Q: What is the target, and where does the binder sit?

A: It is a YhcH/YjgK/YiaL family protein from Lactobacillaceae. The site is a largely hydrophobic stretch of beta strands, bordered by loops carrying charged residues.

Q: The target sequence is: MEYRTEDINNFQFEIHEKRLDLHYIVSGEEQIDVSPDTAFVPVTEYNSDRDIQYVKEPSHYNKVILHAGDFVLIGMHEPHRTNGMVDGKSADVRKIVLKLGKE

The starting design, a 76-residue minibinder, is: VFTEEDYRELRDLIKEAFRQIGNGTIRLRVVMSNYTRYIPDFLALLRKIFRELFEAEISATRDGDLLDITVTAFPR

The predicted pose of the binder on its target:
């Protein structure tokens, strides 16, 4: 998948319930914010067709900076948001996302 | 728990990642939460894949909520 990075504050936090996400950066760079707080506050109803639910910004999260060749693994029920530009620079990113696990 | 399909997809991705980089180190970050029971199973899966594909060393360093996993591949 390919997109242009933006100010990460433009994006909502989300969770998944069915699978884990493994993000791998093929080219470019991206900030992904991930929270260990699985007691999230829902904003939308869970969408089972897309395996997604939007949630309120958690009080604590980690800024994960990924460059080409880097991975991040995101567990079920872990709030995260993607598409963050790095060092205030909007740029193209190409990445692969694997959906792993069954629980 | 990870399936045979999960294994194949991850193996193929790792092969492509190292083909693009050549020899080197991949870095994987995992956020530690109250529901991180998948991490030991995931590490076992990584070890299985790297034993099949490369001579590799896997190390993990924890920094607060992050587990920083480094895999270094060696030529055979």
């Amino acid at each position: 998948m390919e997109y242009r990075t933006e100010d990460i504050n433009n994006f909502q936090f989300e969770i998944h319930e069915k699978r884990l996400d493994l993000h791998y950066i093929v080219s470019g760079e991206e900030q992904i914010d991930v929270s260990p707080d699985t007691a999230f506050v829902p904003v939308t109803e869970y969408n089972s067709d897309r395996d997604i639910q939007y949630v309120k910004e958690p009080s604590h999260y980690n800024k994960v900076i990924l460059h080409a060749g880097d991975f991040v693994l995101i567990g079920m029920h872990e709030p995260h948001r993607t598409n963050g530009m790095v060092d205030g620079k909007s740029a193209d990113v190409r990445k692969i996302v694997l959906k792993l696990g069954k629980e | 728990v990870f399936t045979e399909e999960d294994y194949r997809e991850l193996r193929d991705l790792i092969k492509e990642a190292f083909r693009q980089i050549g020899n080197g180190t991949i870095r994987l970050r995992v956020v530690m939460s109250n529901y991180t029971r998948y991490i030991p199973d995931f590490l076992a899966l990584l070890r299985k894949i790297f034993r099949e594909l490369f001579e590799a060393e896997i190390s993990a360093t924890r920094d607060g909520d992050l587990l920083d996993i480094t895999v270094t591949a060696f030529p055979r």

How are its variants judged?

A: Structures and outcomes alike are computed rather than measured, with each effect drawn from a comparison of predicted interfaces. Every variant is compared with its parent, the best design so far.

Q: What does I21T/Y38S do?

A: It is predicted to be neutral, so the parent stays. Binder position 21 hardly meets the target with either residue. Tyr38, in the binder's second helix, lies against target Leu20, Leu73 and Gly75, while serine reaches only Leu20. New contacts elsewhere, including binder Phe42 with target Leu100, may compensate.

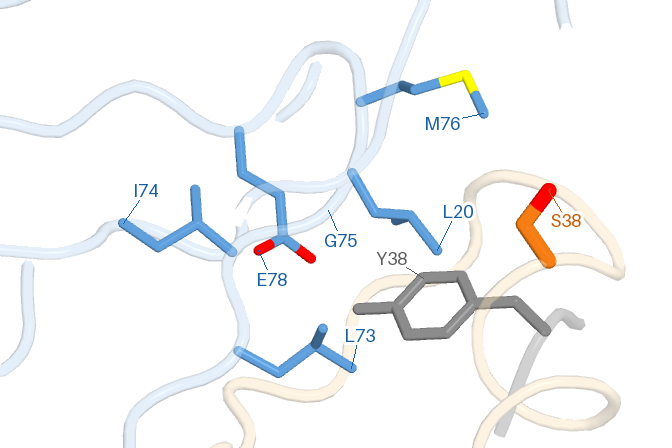
Y38S is shown near target Leu20, Leu73 and Gly75, with the old side chain gray, the new one orange and target residues blue. Throughout, dashed lines are the polar contacts of just the one model drawn; some don't hold up in repeat predictions, and the text doesn't count them.

Q: And Y38P/D65N?

A: Predicted affinity falls. Like serine, binder Pro38 retains only target Leu20. In a binder loop, Asn65 hydrogen-bonds to target Asn62, replacing aspartate's contacts with target Pro36 and His60. Proline may disturb the helix, but the two changes are not separated.

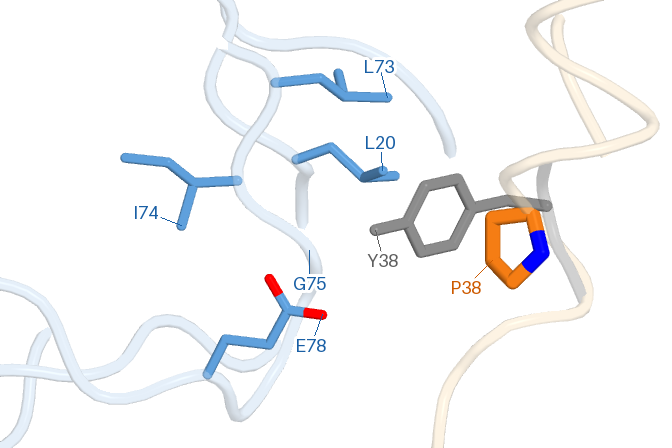
Y38P is shown with target Leu20, Leu73 and Gly75.

Q: How does D6Y/R29Y fare?

A: It is predicted to bind much more weakly. Asp6, in the binder's first helix, loses its salt bridge to target Arg19 and its hydrogen bond to the target Gly101 backbone. On the binder's first strand, Tyr29 keeps the backbone pairing but trades arginine's bonds to target Asp70 and Ile65 for packing against target Leu66 and Val72. Either change could be responsible.

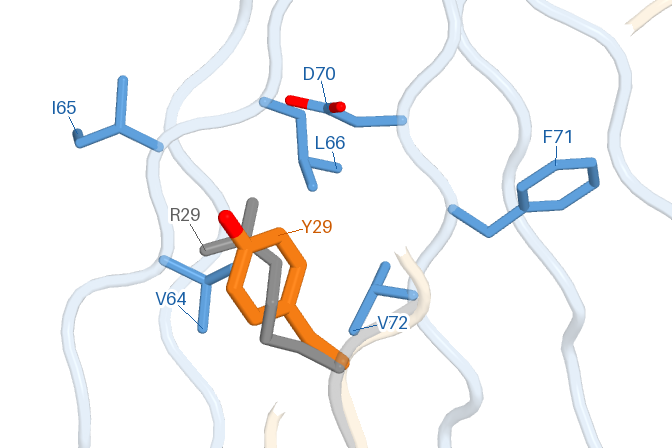
R29Y is shown among target Val64, Leu66, Asp70 and Val72.

Q: What about D6L/L28I/S33R?

A: This is predicted to be strongly deleterious, and no reliable bound arrangement emerges. In the parent, binder Leu28 rests on target Phe71, and loop residue Ser33 hydrogen-bonds to target Glu78. Leucine cannot reproduce the polar side-chain bonds of binder Asp6, which is one possible cause.

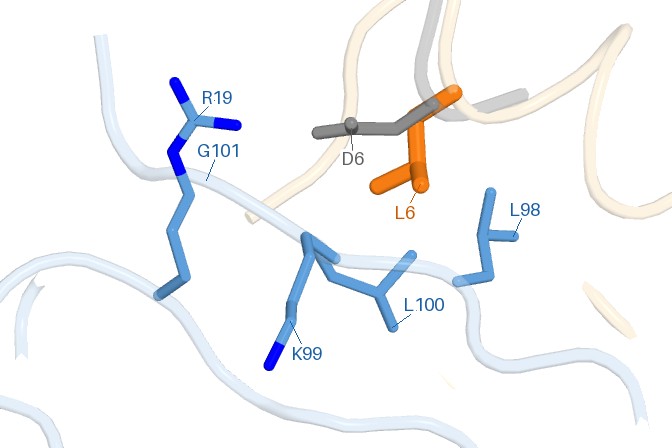
D6L is shown with target Arg19, Leu100 and Gly101.

Q: What happens with F2Y/E9L/A17S?

A: It is predicted to destabilize the complex. Binder positions 2 and 9 keep their partners around target Leu98, Leu100 and Gly101. In the first helix, Ser17 gains a hydrogen bond to target Tyr24 but gives up alanine's contact with target Phe71, and binder Gln20 loses its own bond to Tyr24. A hydroxyl may suit this aromatic patch poorly, though it is not tested alone.

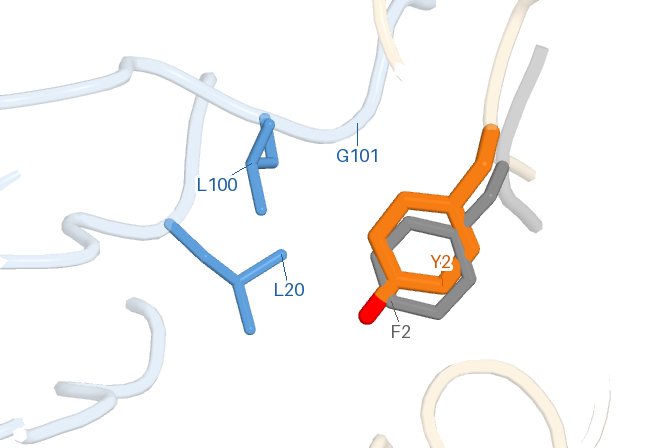
F2Y is shown beside target Leu20, Leu100 and Gly101.

Q: And R27Y/V30W/D65I?

A: Predicted affinity falls sharply, and the binder shifts position. Its residue 27 loses the backbone hydrogen bond to target Phe71, which now pairs with binder Val31. Binder Trp30 sits on Phe71, whereas valine sat on target Leu73, and binder Ile65 only grazes target Asn62. The bulky tryptophan may push the strand out of register.

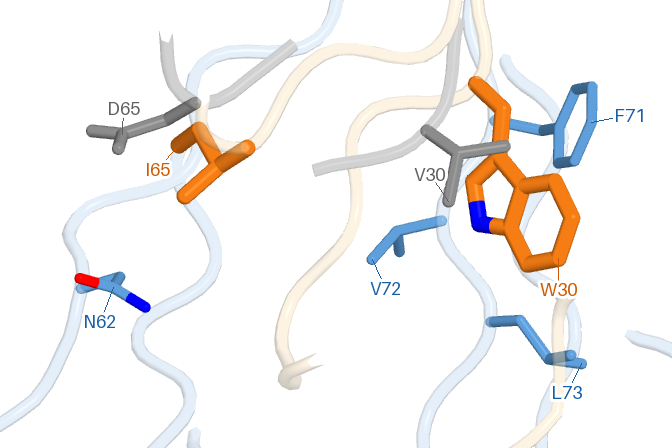
D65I and V30W are shown near target Asn62, Phe71 and Leu73, with the old binder laid onto the new pose.

Q: What comes of L28I/R29F/S33G?

A: This variant is predicted to bind more tightly and becomes the parent. Binder Ile28 still rests on target Phe71, while Gly33 gives up the hydrogen bond to target Glu78. Binder Phe29 loses arginine's salt bridge but spreads over target Val64, Leu66, Asp70 and Val72, with backbone pairing intact.

A ring plausibly suits that mostly nonpolar patch, though the three changes share the credit. Tyr29 packed similarly, so that earlier loss may stem from its hydroxyl or from D6Y.

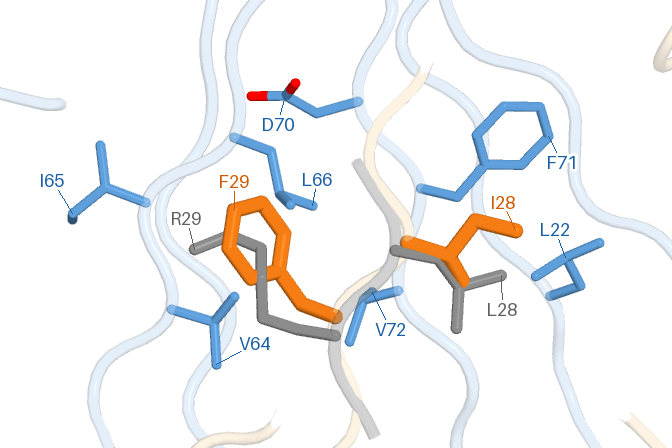
R29F and L28I are shown with target Val64, Leu66, Phe71 and Val72.

Q: What does V1L/D65N do?

A: Predicted affinity rises, and both changes carry forward into the new parent. Binder Val1 only brushed the target, whereas Leu1 lies against target Gly101 and makes a backbone hydrogen bond with Lys102. Binder residue 65 stays at the fringe of target Asn62. The contacts point to a better-anchored N-terminus, although V1L is not isolated.

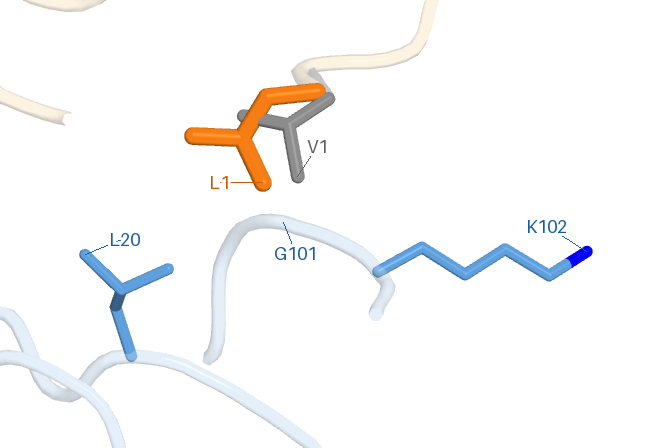
V1L is shown beside target Gly101 and Lys102.

Q: How about E9R/Q20L/L66E?

A: It is predicted to bind more weakly. Binder Arg9 lies on target Leu98 as glutamate did. Binder Leu20 cannot keep glutamine's hydrogen bond to target Tyr24 and offers little packing in return. Glu66, on the binder's third strand, gains a hydrogen bond to target Asn62, but binder Asp6 loses its salt bridge and Tyr38 its bond to the target Gly75 backbone.

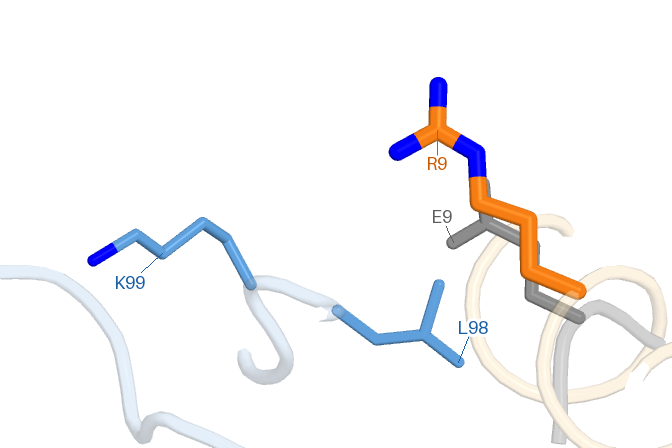
E9R is shown with target Leu98 and Lys99.

Q: And D6F/V31H/T36K?

A: It is predicted to destabilize the complex greatly, leaving the binder's placement uncertain. In the parent, Val31 fits against target Val34, Pro36 and Asn62, while loop residue Thr36 scarcely reaches target Glu78. A larger, polar histidine may fit badly, and removing binder Asp6 may add to the cost.

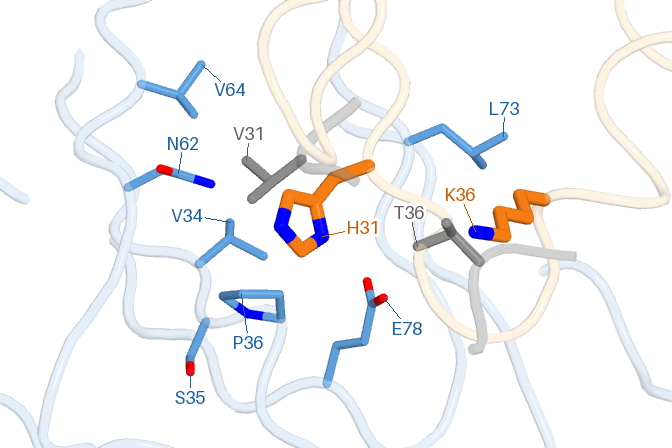
V31H and T36K are shown near target Val34, Pro36, Asn62 and Glu78.

Q: What is the effect of L1D/D6F?

A: The pair is predicted to be deleterious. Binder Phe6 still touches target Leu100 but lacks aspartate's bonds to Arg19 and Gly101. Binder Asp1 leaves target Gly101, and its backbone bond moves from target Lys102 to Glu103. A new salt bridge from binder Asp41 to Lys102 apparently does not make up the difference.

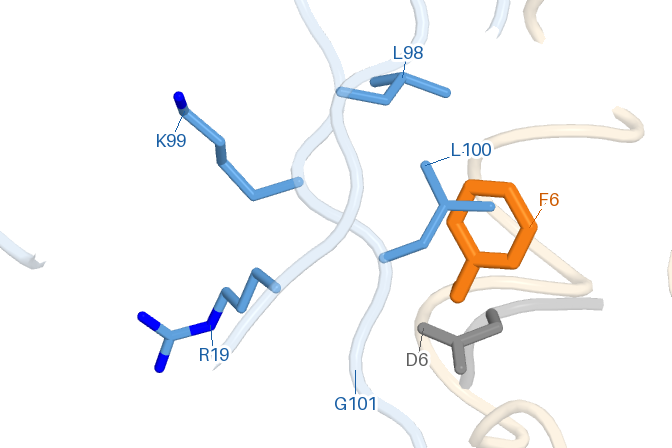
D6F is shown with target Arg19, Leu100 and Gly101.

Q: What about E9R/E57T?

A: Predicted affinity is essentially unchanged, and the parent is kept. Binder Arg9 again lies on target Leu98, and position 57, on the second strand, has no lasting target contact. Binder Asp6 loses its salt bridge with no evident cost. This suggests that Q20L or L66E, more than E9R, lay behind the earlier decline.

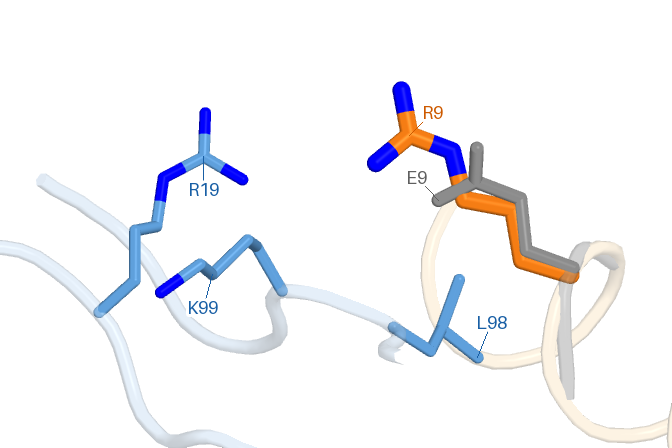
E9R is shown near target Arg19, Leu98 and Lys99.

Q: And D6E/F29L?

A: Weaker binding is predicted. Binder Leu29 keeps the backbone pairing and target Val64, but no longer covers target Leu66, Asp70 or Val72. Binder Glu6 holds the bond to target Gly101 yet misses Arg19, and Leu1 loses its backbone bond. Both changes preserve general chemical character, so size and shape probably matter.

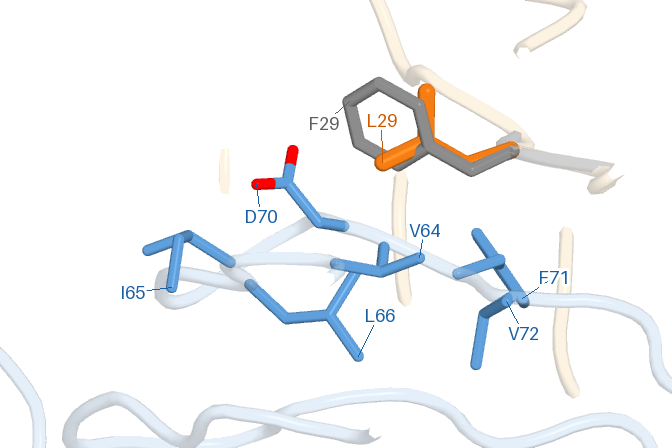
F29L is shown among target Val64, Leu66, Asp70 and Val72.

Q: How does D6N/L10Y/Y38L turn out?

A: Predicted affinity drops steeply, with no dependable model of the complex. The parent's Tyr38 packs against target Leu20 and Leu73 and hydrogen-bonds to Gly75 and Glu78, bonds a leucine side chain cannot make. Binder Asn6 removes a charge, and Tyr10 adds bulk where leucine just reached target Leu22 and Leu98. Since Y38S was tolerated in an earlier parent, losing the ring may not be the whole explanation.

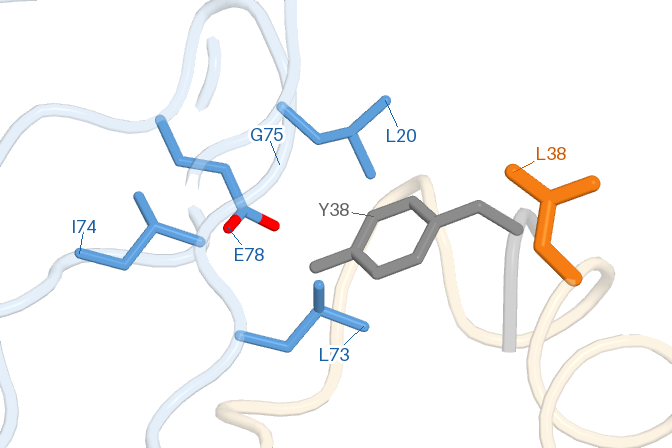
Y38L is shown with target Leu20, Leu73, Gly75 and Glu78.

Q: What does F2Y/D6L/F42Y give?

A: It is predicted to bind far more weakly, and its contacts cannot be assigned with confidence. In the parent, Phe2 lies on target Leu100 and Gly101, and Phe42, in the second helix, on target Leu73. Added hydroxyls could be costly in such nonpolar surroundings, but binder Asp6 is also gone.

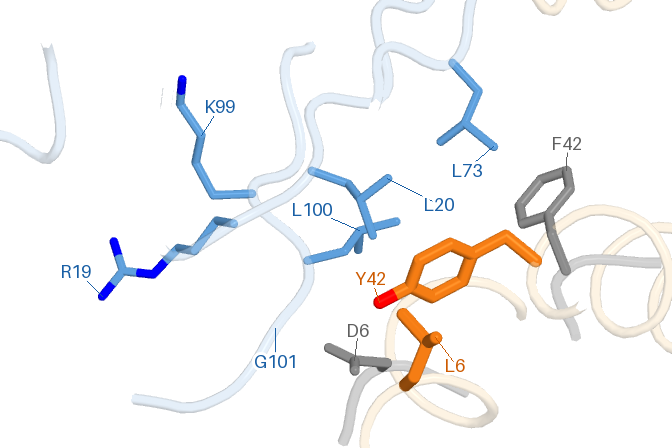
D6L and F42Y are shown near target Arg19, Leu73 and Leu100.

Q: And F2Y/A17M/F42E?

A: A large loss of affinity is predicted, with no settled binding position. Binder Glu42 would bring a charge to target Leu73, and Met17 may crowd the spot where alanine meets target Tyr24 and Phe71. Both ideas are inferred from the parent's contacts, and F2Y may also contribute.

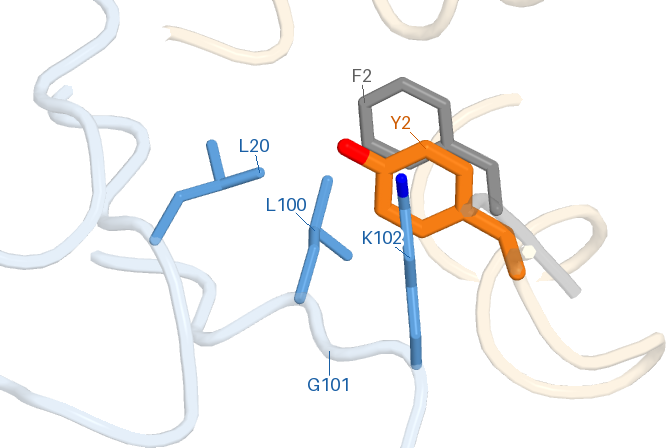
F2Y is shown beside target Leu100, Gly101 and Lys102.

Q: What about L13H/F42L/L66F?

A: It is predicted to be highly deleterious, and the binder cannot be placed reliably. The parent's Leu13 reaches from the first helix into target Tyr24, Phe71, Ile96 and Leu98, a hydrophobic cluster likely to disfavor histidine. F42L also removes the ring next to target Leu73, while binder Leu66 had only marginal contact.

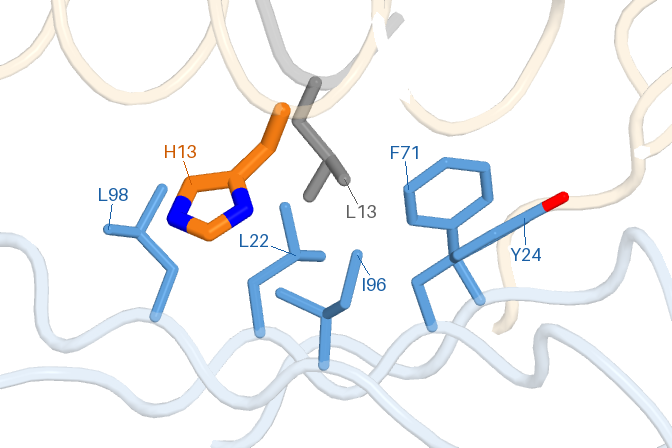
L13H is shown among target Tyr24, Phe71, Ile96 and Leu98.

Q: Which design is best overall?

A: The one carrying V1L/L28I/R29F/S33G/D65N. It is predicted to bind much more tightly than the starting design, and its interface is modelled with confidence.

Its sequence is: LFTEEDYRELRDLIKEAFRQIGNGTIRIFVVMGNYTRYIPDFLALLRKIFRELFEAEISATRDGNLLDITVTAFPR

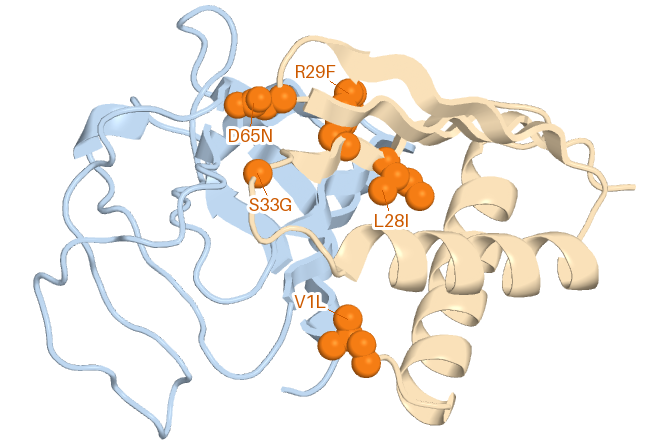
The whole final complex is shown with the target pale blue, the binder pale orange and side chains that differ from the start as orange spheres.

Q: What does this target want from a binder?

A: The predictions favor a binder strand whose residues 27 and 29 pair with the target backbone at Phe71 and Leu73. They favor phenylalanine at 29, over target Val64, Leu66 and Val72, and aliphatic side chains at binder positions 26, 28, 30 and 31. The helices add hydrophobic Leu13 and small Ala17 against target Tyr24 and Phe71, polar Gln20 beside Tyr24, and aromatic Tyr38 and Phe42 against target Leu73. Near the target's C-terminus, the favored binder residues are nonpolar Leu1 and Phe2 and short, acidic Asp6.

Every variant replacing Asp6 is predicted to bind more weakly, although each carries other changes and the salt bridge itself appears dispensable. Binder position 9 seems more forgiving. With the caution that changes always came in groups, the predictions argue against polar or charged residues at binder positions 13, 31 and 42, extra bulk at 17 and 30, and proline at 38.